Engineer: What does the binder have to cover on this target, a phage protein from Lactobacillaceae?

Analyst: Mostly a greasy helical patch with charges at its rim. The target's M1, L8, I9, V47 and M51 offer nonpolar surface, T12 and N13 are small and polar, and a loop at G15, I16 and S17 exposes backbone. E5, E50 and D55 bring negative charge, and R76 positive. The structures and the outcomes we discuss are all computed; no experiment has tested them.

Engineer: Which sequences do we start from?

Analyst: Here are both, each numbered from its first residue.

Target: MSDDELLLILKTNLGISSTTRDTYLKPLLKSTRDELVNQKGIPVDDVTSEMFLVDLTAFRYRNRGEGVMPRNLAYRLHNLMIHRQGEQSRAASTDGGGD

Starting binder: DRELEEFVRELRRAAASGDMRGVLYFLLRNMSRLRRLVRRLVREGGFENAARRFRERSRAAGIDEDAIEQVLQVMKFLQ

Backbone model:
């Protein structure tokens, strides 16, 4: 799903119907995606990870980048990272079996 | 209009959860399908006609007005 499409979902989450905030929301969504992909190893490529991206971006918007990540978001992040780590471990075990 | 009826039926199920979360997940899963449906309806009679048909079917299905209006905002972008 494109960032423009995810922006629509994000704006629906925030209750925003205008384009006035797009100059803040677009870069925020992109930077949050880049963090998940490049720093957390989460390719935002399915409904679960896309909804998490939207929810985390909405939190950051509402809080102006301040505050501790809410426990429900931290739990979801942890579960996403564990799921990816499990996939990496299974892939490594399959590869390493031939070693 | 089979595509519109199916979309509305599925939206009703998503909206039945009683909050907007179900609708947001439904839109995420169905954005490409909704885009194709909207563009077809707009080709047939313009956006105002597409919006009217969507509202009529969604109200007949008993979908909450807030969900209808949020989907219409997405449809307006996708046209």
């Amino acid at each position: 799903m494109s960032d423009d499409e995810l922006l629509l979902i994000l704006k629906t989450n925030l209750g925003i119907s205008s384009t006035t905030r797009d100059t803040y929301l677009k870069p925020l969504l992109k930077s949050t995606r880049d963090e998940l992909v490049n720093q957390k190893g989460i390719p935002v490529d399915d409904v679960t990870s896309e909804m998490f991206l939207v929810d985390l971006t909405a939190f950051r918007y509402r809080n102006r980048g301040e505050g501790v990540m809410p426990r429900n978001l931290a739990y979801r992040l942890h579960n996403l990272m564990i799921h990816r780590q499990g996939e990496q471990s299974r892939a490594a075990s399959t590869d390493g079996g031939g070693d | 209009d089979r595509e519109l009826e199916e979309f509305v039926r599925e939206l009703r199920r998503a909206a039945a959860s009683g909050d907007m979360r179900g609708v947001l997940y439904f839109l995420l899963r169905n954005m490409s399908r909704l885009r194709r449906l909207v563009r077809r309806l707009v080709r047939e009679g313009g956006f105002e006609n597409a919006a009217r048909r969507f509202r009529e079917r969604s109200r007949a299905a008993g979908i909450d007005e807030d969900a209808i209006e949020q989907v219409l905002q997405v449809m307006k972008f996708l046209q």

The binder is a small helical protein that meets the target with its second and fourth helices. In the starting model, helix 2 does most of the work: L24, L27, L28 and M31 cover nonpolar surface, Y25 lies against V47 and M51, R21 pairs with D55, and R35 pairs with E5. From helix 4, Q70 touches T12 and F77 touches L8.

Engineer: The first design makes one replacement in helix 2, G22→E. What happens?

Analyst: It is a large predicted loss, so the starting design remains the best design so far. G22 has no steady contact with the target, and the model places E22 too uncertainly to read any contacts. A likely reason is that a bulky, charged side chain suits this position poorly where glycine has almost none.

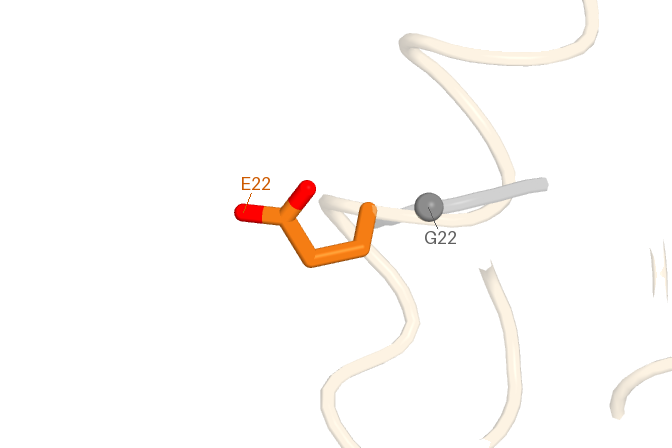
Close-up of G22→E, with the old side chain in gray and the new one in orange; target residues would be blue, but none is close enough to be drawn. Throughout, dashed lines are the polar contacts of just the one model drawn; some don't hold up in repeat predictions, and the text doesn't count them.

Engineer: Next is L24→T, also in helix 2. How does it fare?

Analyst: Predicted binding is weaker, and the start is kept. L24 rests against the target's T12 and N13, whereas the threonine version has no reliably placed interface. Threonine's hydroxyl probably makes it a poorer partner than leucine in this largely nonpolar contact.

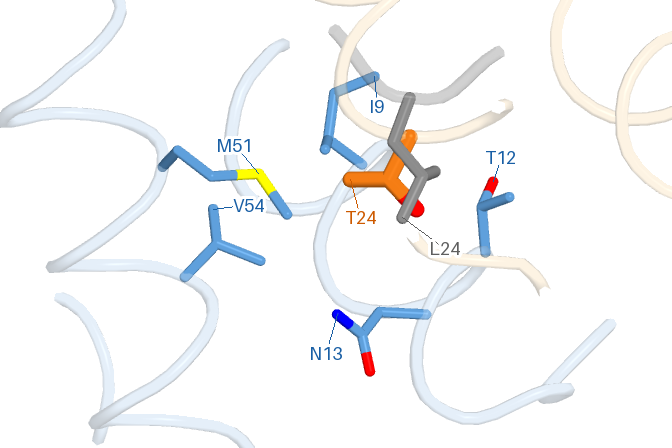
Close-up of L24→T, with the target's I9, T12, N13, M51 and V54 drawn.

Engineer: Then R21→K + L27→V, two conservative replacements in helix 2. What do they do together?

Analyst: They come out far behind in the prediction, and the start still stands. Before the change, R21 touches M51 and forms a salt bridge with D55, though the like charge of the target's R76 is close by. L27 covers I9. Afterwards, neither new side chain can be placed with confidence. Lysine keeps the positive charge and valine stays nonpolar but is smaller, so lost contact with I9 may contribute. The pair was not separated, so neither replacement can be blamed alone.

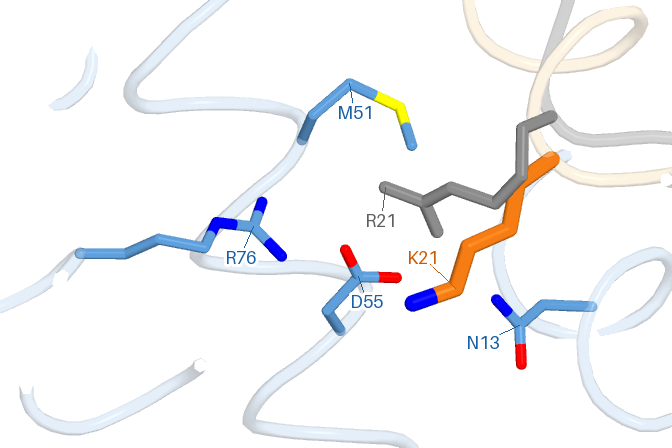
Close-up of R21→K, one of the two replacements, with the target's N13, M51, D55 and R76 drawn.

Engineer: The next design has M20→R in helix 2 + F77→A near the end of helix 4. What is its result?

Analyst: It is far superior by the score and becomes the best design so far, so R20 and A77 are carried forward. Neither M20 nor R20 holds a steady target contact. F77 touches L8, and the much smaller A77 still does. Elsewhere, the side chain of Q73 gains a hydrogen bond to the backbone of I16. Perhaps a small nonpolar residue is enough beside L8, but the two replacements arrive together and the credit cannot be divided.

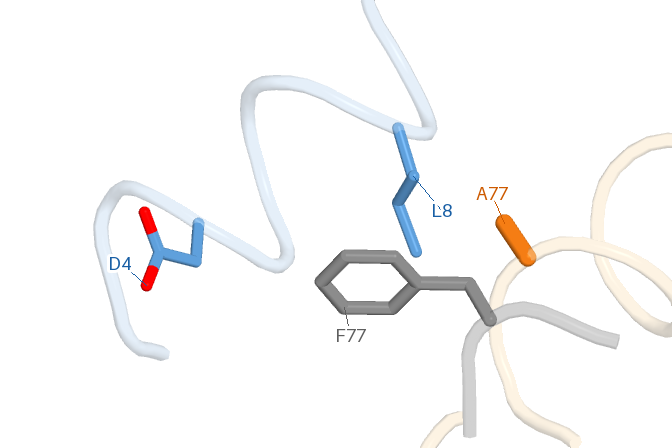
Close-up of F77→A, one of the two replacements, with the target's D4 and L8 drawn.

Engineer: On that new background, what does L24→A do?

Analyst: Predicted binding is essentially unchanged, and L24 is kept. On this background L24 reaches I9, T12, N13 and M51; A24 keeps only T12 and N13. Other contacts shift too. R20 now meets G15, V23 meets T12 and V74 meets L8, while R21 loses its salt bridge with D55, Q73 its hydrogen bond to I16, and L78 its contact with L8. The gains and losses plausibly offset each other.

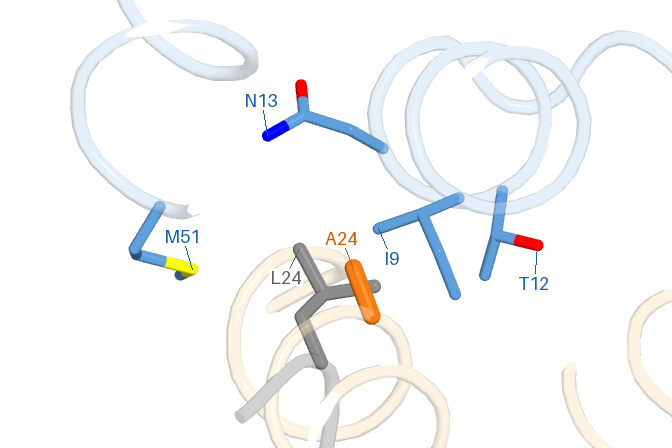
Close-up of L24→A, with the target's I9, T12, N13 and M51 drawn.

Engineer: Now L27→Q + L28→F, neighbors in helix 2. What is the outcome?

Analyst: A large predicted loss; both leucines stay. L27 lies on I9, and L28 touches M1, V47, E50 and M51. With the replacements, the interface is no longer modelled with confidence. Glutamine puts a polar group where leucine met nonpolar I9, and phenylalanine is bulkier than leucine. Either could hurt, and this design does not tell us which does.

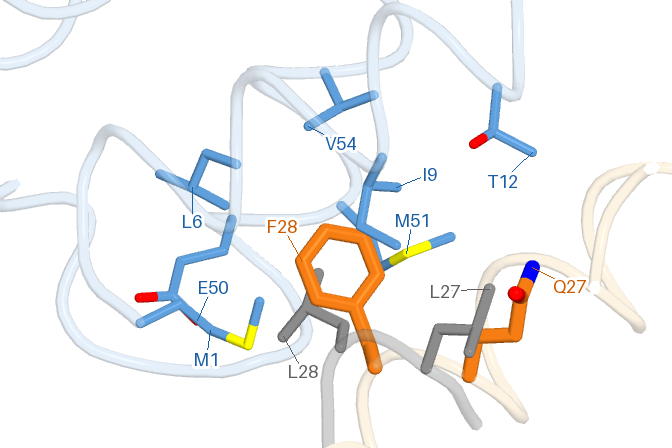
Close-up of L27→Q and L28→F, with the target's M1, L6, I9, T12, E50, M51 and V54 drawn.

Engineer: G22→E returns, this time alongside R20 and A77. Does the background matter?

Analyst: The design is again inferior by the score, though by less than on the starting background, and G22 is retained. This time the model is clear enough to show that E22 has no steady target contact, just like G22. Target contacts therefore don't explain the loss. The added bulk and charge may disturb the binder itself, but that is only an inference.

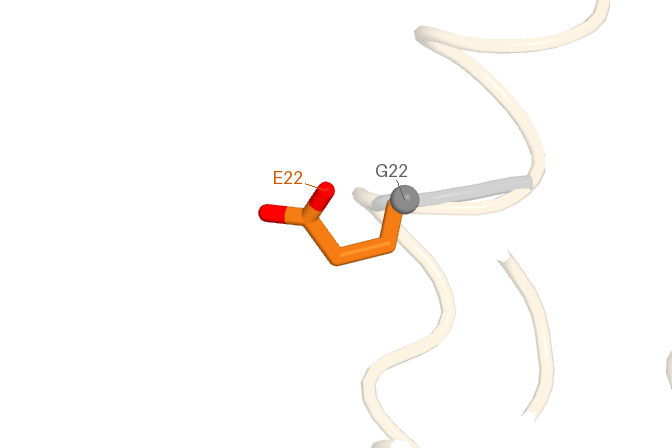
Close-up of G22→E on the newer background; no target residue is close enough to be drawn.

Engineer: What about L24→F, which puts an aromatic ring at position 24?

Analyst: It falls far behind in the prediction, so L24 stays. Leucine's contacts with I9, T12, N13 and M51 give way to an interface the model cannot settle. Phenylalanine is nonpolar too, so its larger size is the likelier problem.

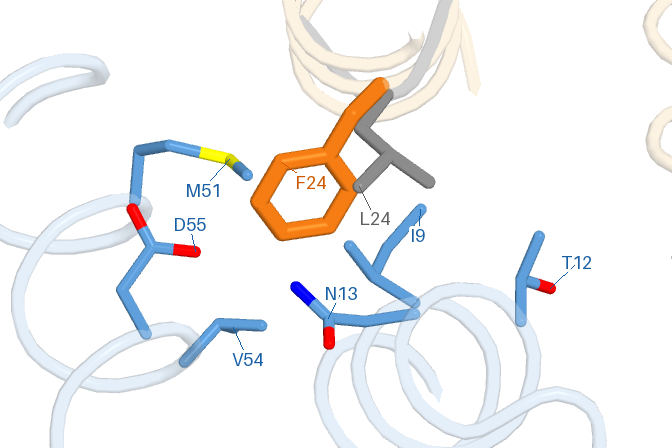
Close-up of L24→F, the variant laid onto the earlier design's pose, with the target's I9, T12, N13, M51, V54 and D55 drawn.

Engineer: Moving to helix 4, what does L78→V change?

Analyst: Predicted binding is weaker, and L78 is kept. Leucine makes a good nonpolar contact with L8, but the smaller valine only grazes it. The lost contact area offers a simple explanation.

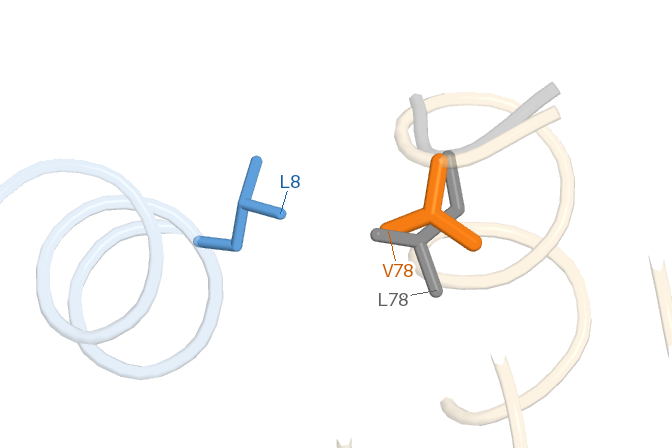
Close-up of L78→V, with the target's L8 drawn.

Engineer: And L24→H, a polar ring in place of leucine?

Analyst: This is a predicted loss, and the best design so far is unchanged. H24 still touches I9, N13 and M51 and swaps its packing against T12 for a hydrogen bond to that residue. V74 also picks up L8. The extra hydrogen bond evidently does not rescue the score; a polar ring may pay too much for sitting against nonpolar I9 and M51.

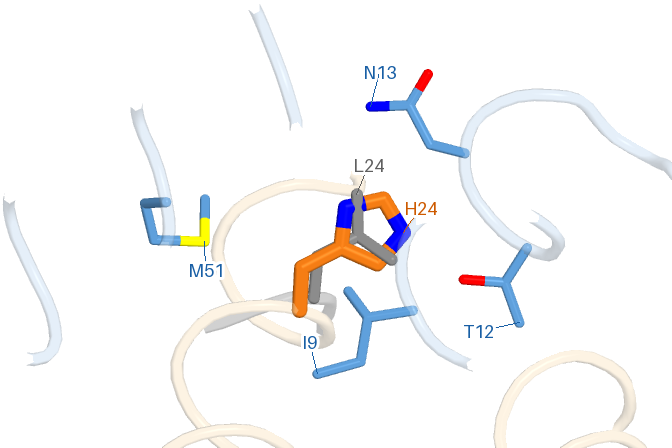
Close-up of L24→H, with the target's I9, T12, N13 and M51 drawn.

Engineer: Farther along helix 2, how does M31→L compare?

Analyst: It comes out behind in the prediction, and methionine remains. M31 touches M1, E5 and I9; L31 keeps the first two but loses I9. Both side chains are nonpolar, so the likely difference is methionine's greater length.

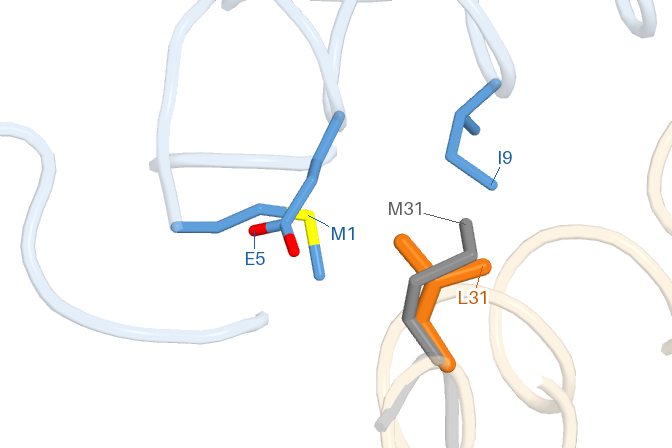
Close-up of M31→L, with the target's M1, E5 and I9 drawn.

Engineer: L28→Q tests position 28 by itself. What does it show?

Analyst: Predicted binding is much weaker, so L28 stays. Its contacts with M1, V47, E50 and M51 have no dependable replacement in the model. Glutamine is similar in size to leucine but polar, which probably suits the nonpolar M1, V47 and M51 badly. Here the loss belongs to position 28 alone.

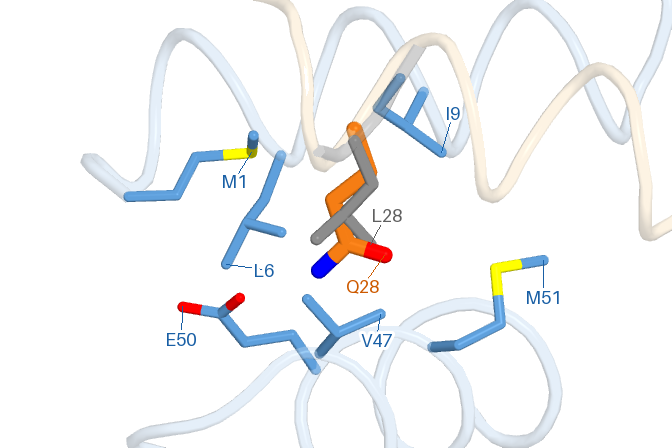
Close-up of L28→Q, the variant laid onto the earlier design's pose, with the target's M1, L6, I9, V47, E50 and M51 drawn.

Engineer: Next door, what comes of L27→P?

Analyst: A large predicted loss, and L27 is retained. The leucine's contact with I9 is gone, with no trustworthy interface in its place. Proline disrupts helices, and position 27 lies within helix 2, so damage to the helix is the likely cause.

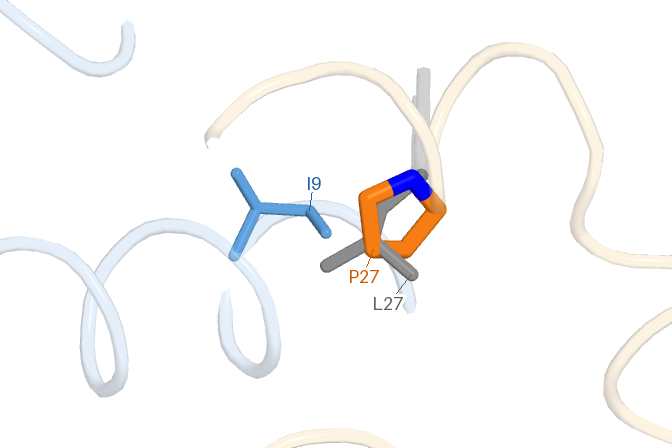
Close-up of L27→P, with the target's I9 drawn.

Engineer: Back on helix 4, what does Q73→S do?

Analyst: It is superior by the score and becomes the best design so far, carrying S73 forward with R20 and A77. That is surprising from the contacts: Q73 has a hydrogen bond to the backbone of I16 and packs on S17, whereas S73 only brushes S17. L24 also loses its contact with I9. Nothing in this list explains the predicted gain. At most, it suggests that the longer glutamine is not needed here.

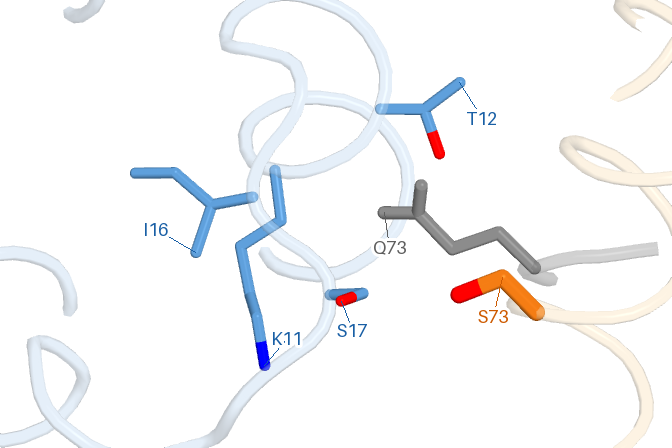
Close-up of Q73→S, with the target's K11, T12, I16 and S17 drawn.

Engineer: L24→A is now tried beside S73. Where does it land?

Analyst: It comes out ahead in the prediction, so A24 joins R20, S73 and A77 in the best design so far. L24 touches T12, N13 and M51; A24 gives up M51 but keeps the other two. Around it, R20 gains G15, while V23 and L27 gain T12. A smaller nonpolar side chain may leave room for these neighbors to make contact.

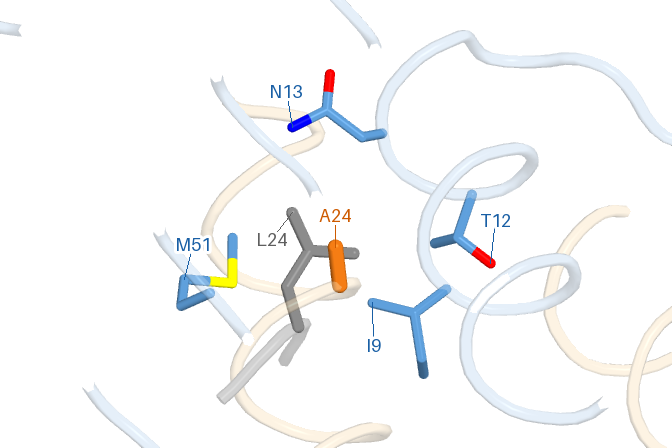
Close-up of L24→A beside S73, with the target's I9, T12, N13 and M51 drawn.

Engineer: What does Y25→Q do in helix 2?

Analyst: The prediction barely separates it from the best design so far, and Y25 is kept. Tyrosine touches V47 and M51; glutamine holds on to M51 only. The aromatic ring therefore seems dispensable, at least by this prediction.

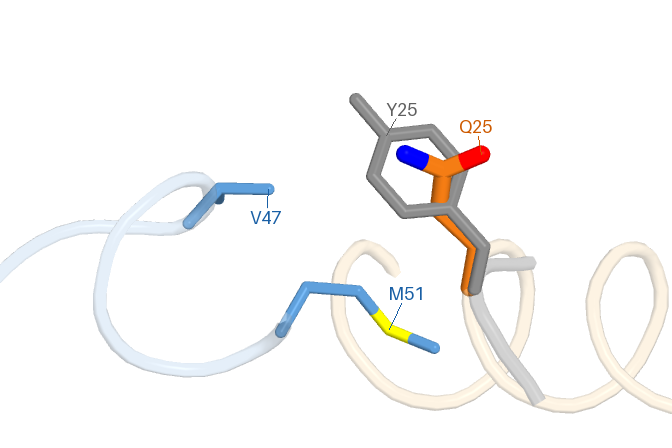
Close-up of Y25→Q, with the target's V47 and M51 drawn.

Engineer: And R20→L in helix 2 + E69→R in helix 4?

Analyst: Together they leave predicted binding about level, and neither is adopted. R20 packs on N13 and G15, while L20 only skims T12, N13 and G15. E69 has no steady contact, and R69 just reaches S17. R21 gains M51 and the side chain of S73 gains a hydrogen bond to the backbone of S17, but L78 loses L8. These changes may cancel out, though the pair hides any separate effects.

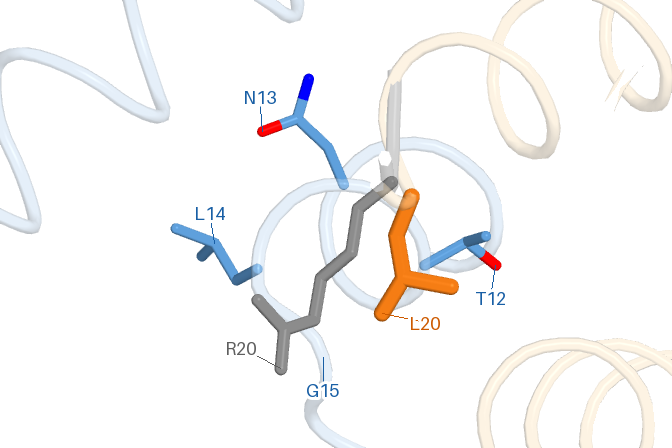
Close-up of R20→L, one of the two replacements, with the target's T12, N13, L14 and G15 drawn.

Engineer: Which design finishes as the overall best?

Analyst: The one carrying M20→R + L24→A + Q73→S + F77→A, which is far superior to the start by the score. Its modelled interface is confident.

Final binder: DRELEEFVRELRRAAASGDRRGVAYFLLRNMSRLRRLVRRLVREGGFENAARRFRERSRAAGIDEDAIEQVLSVMKALQ

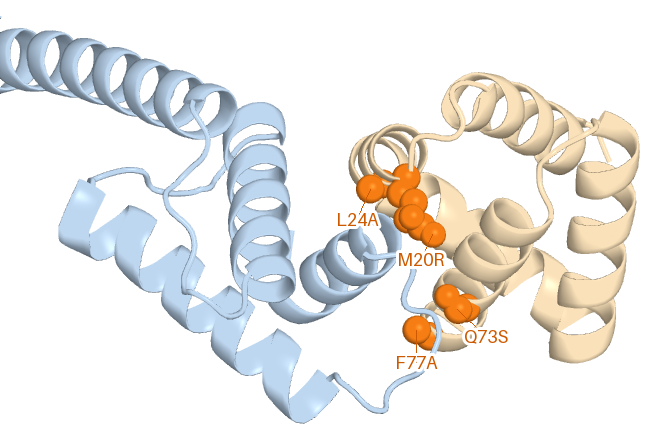
The whole final complex, with the target in pale blue, the binder in pale orange, and the side chains that differ from the start shown as orange spheres.

Engineer: So what does this target want from a binder?

Analyst: The predictions favor a nonpolar stripe along helix 2. Position 28 wants leucine, which covers M1, I9, V47 and M51; glutamine there is costly. Position 27 also favors leucine: proline does badly, while valine and glutamine were tried only in losing pairs. Position 31 favors methionine, whose reach to I9 leucine lacks.

Position 24 calls for something small and nonpolar beside T12 and N13. Alanine matches leucine on one background and beats it on another, whereas threonine, histidine and phenylalanine all lose. Position 22 is best left as glycine, and position 25 tolerates either tyrosine or glutamine.

On helix 4, the predictions favor leucine at 78 against L8 and serine at 73 near S17, though the contacts don't explain serine's advantage. Alanine at 77 still meets L8, but its benefit cannot be separated from that of arginine at 20.

For charge, the final model pairs R21 with D55 and R35 with E5. Those pairings look sensible, but R21 was changed only together with L27, and R35 was never tested. The main things to avoid are polar groups against the nonpolar patch, excess bulk at 24, and proline within the helix.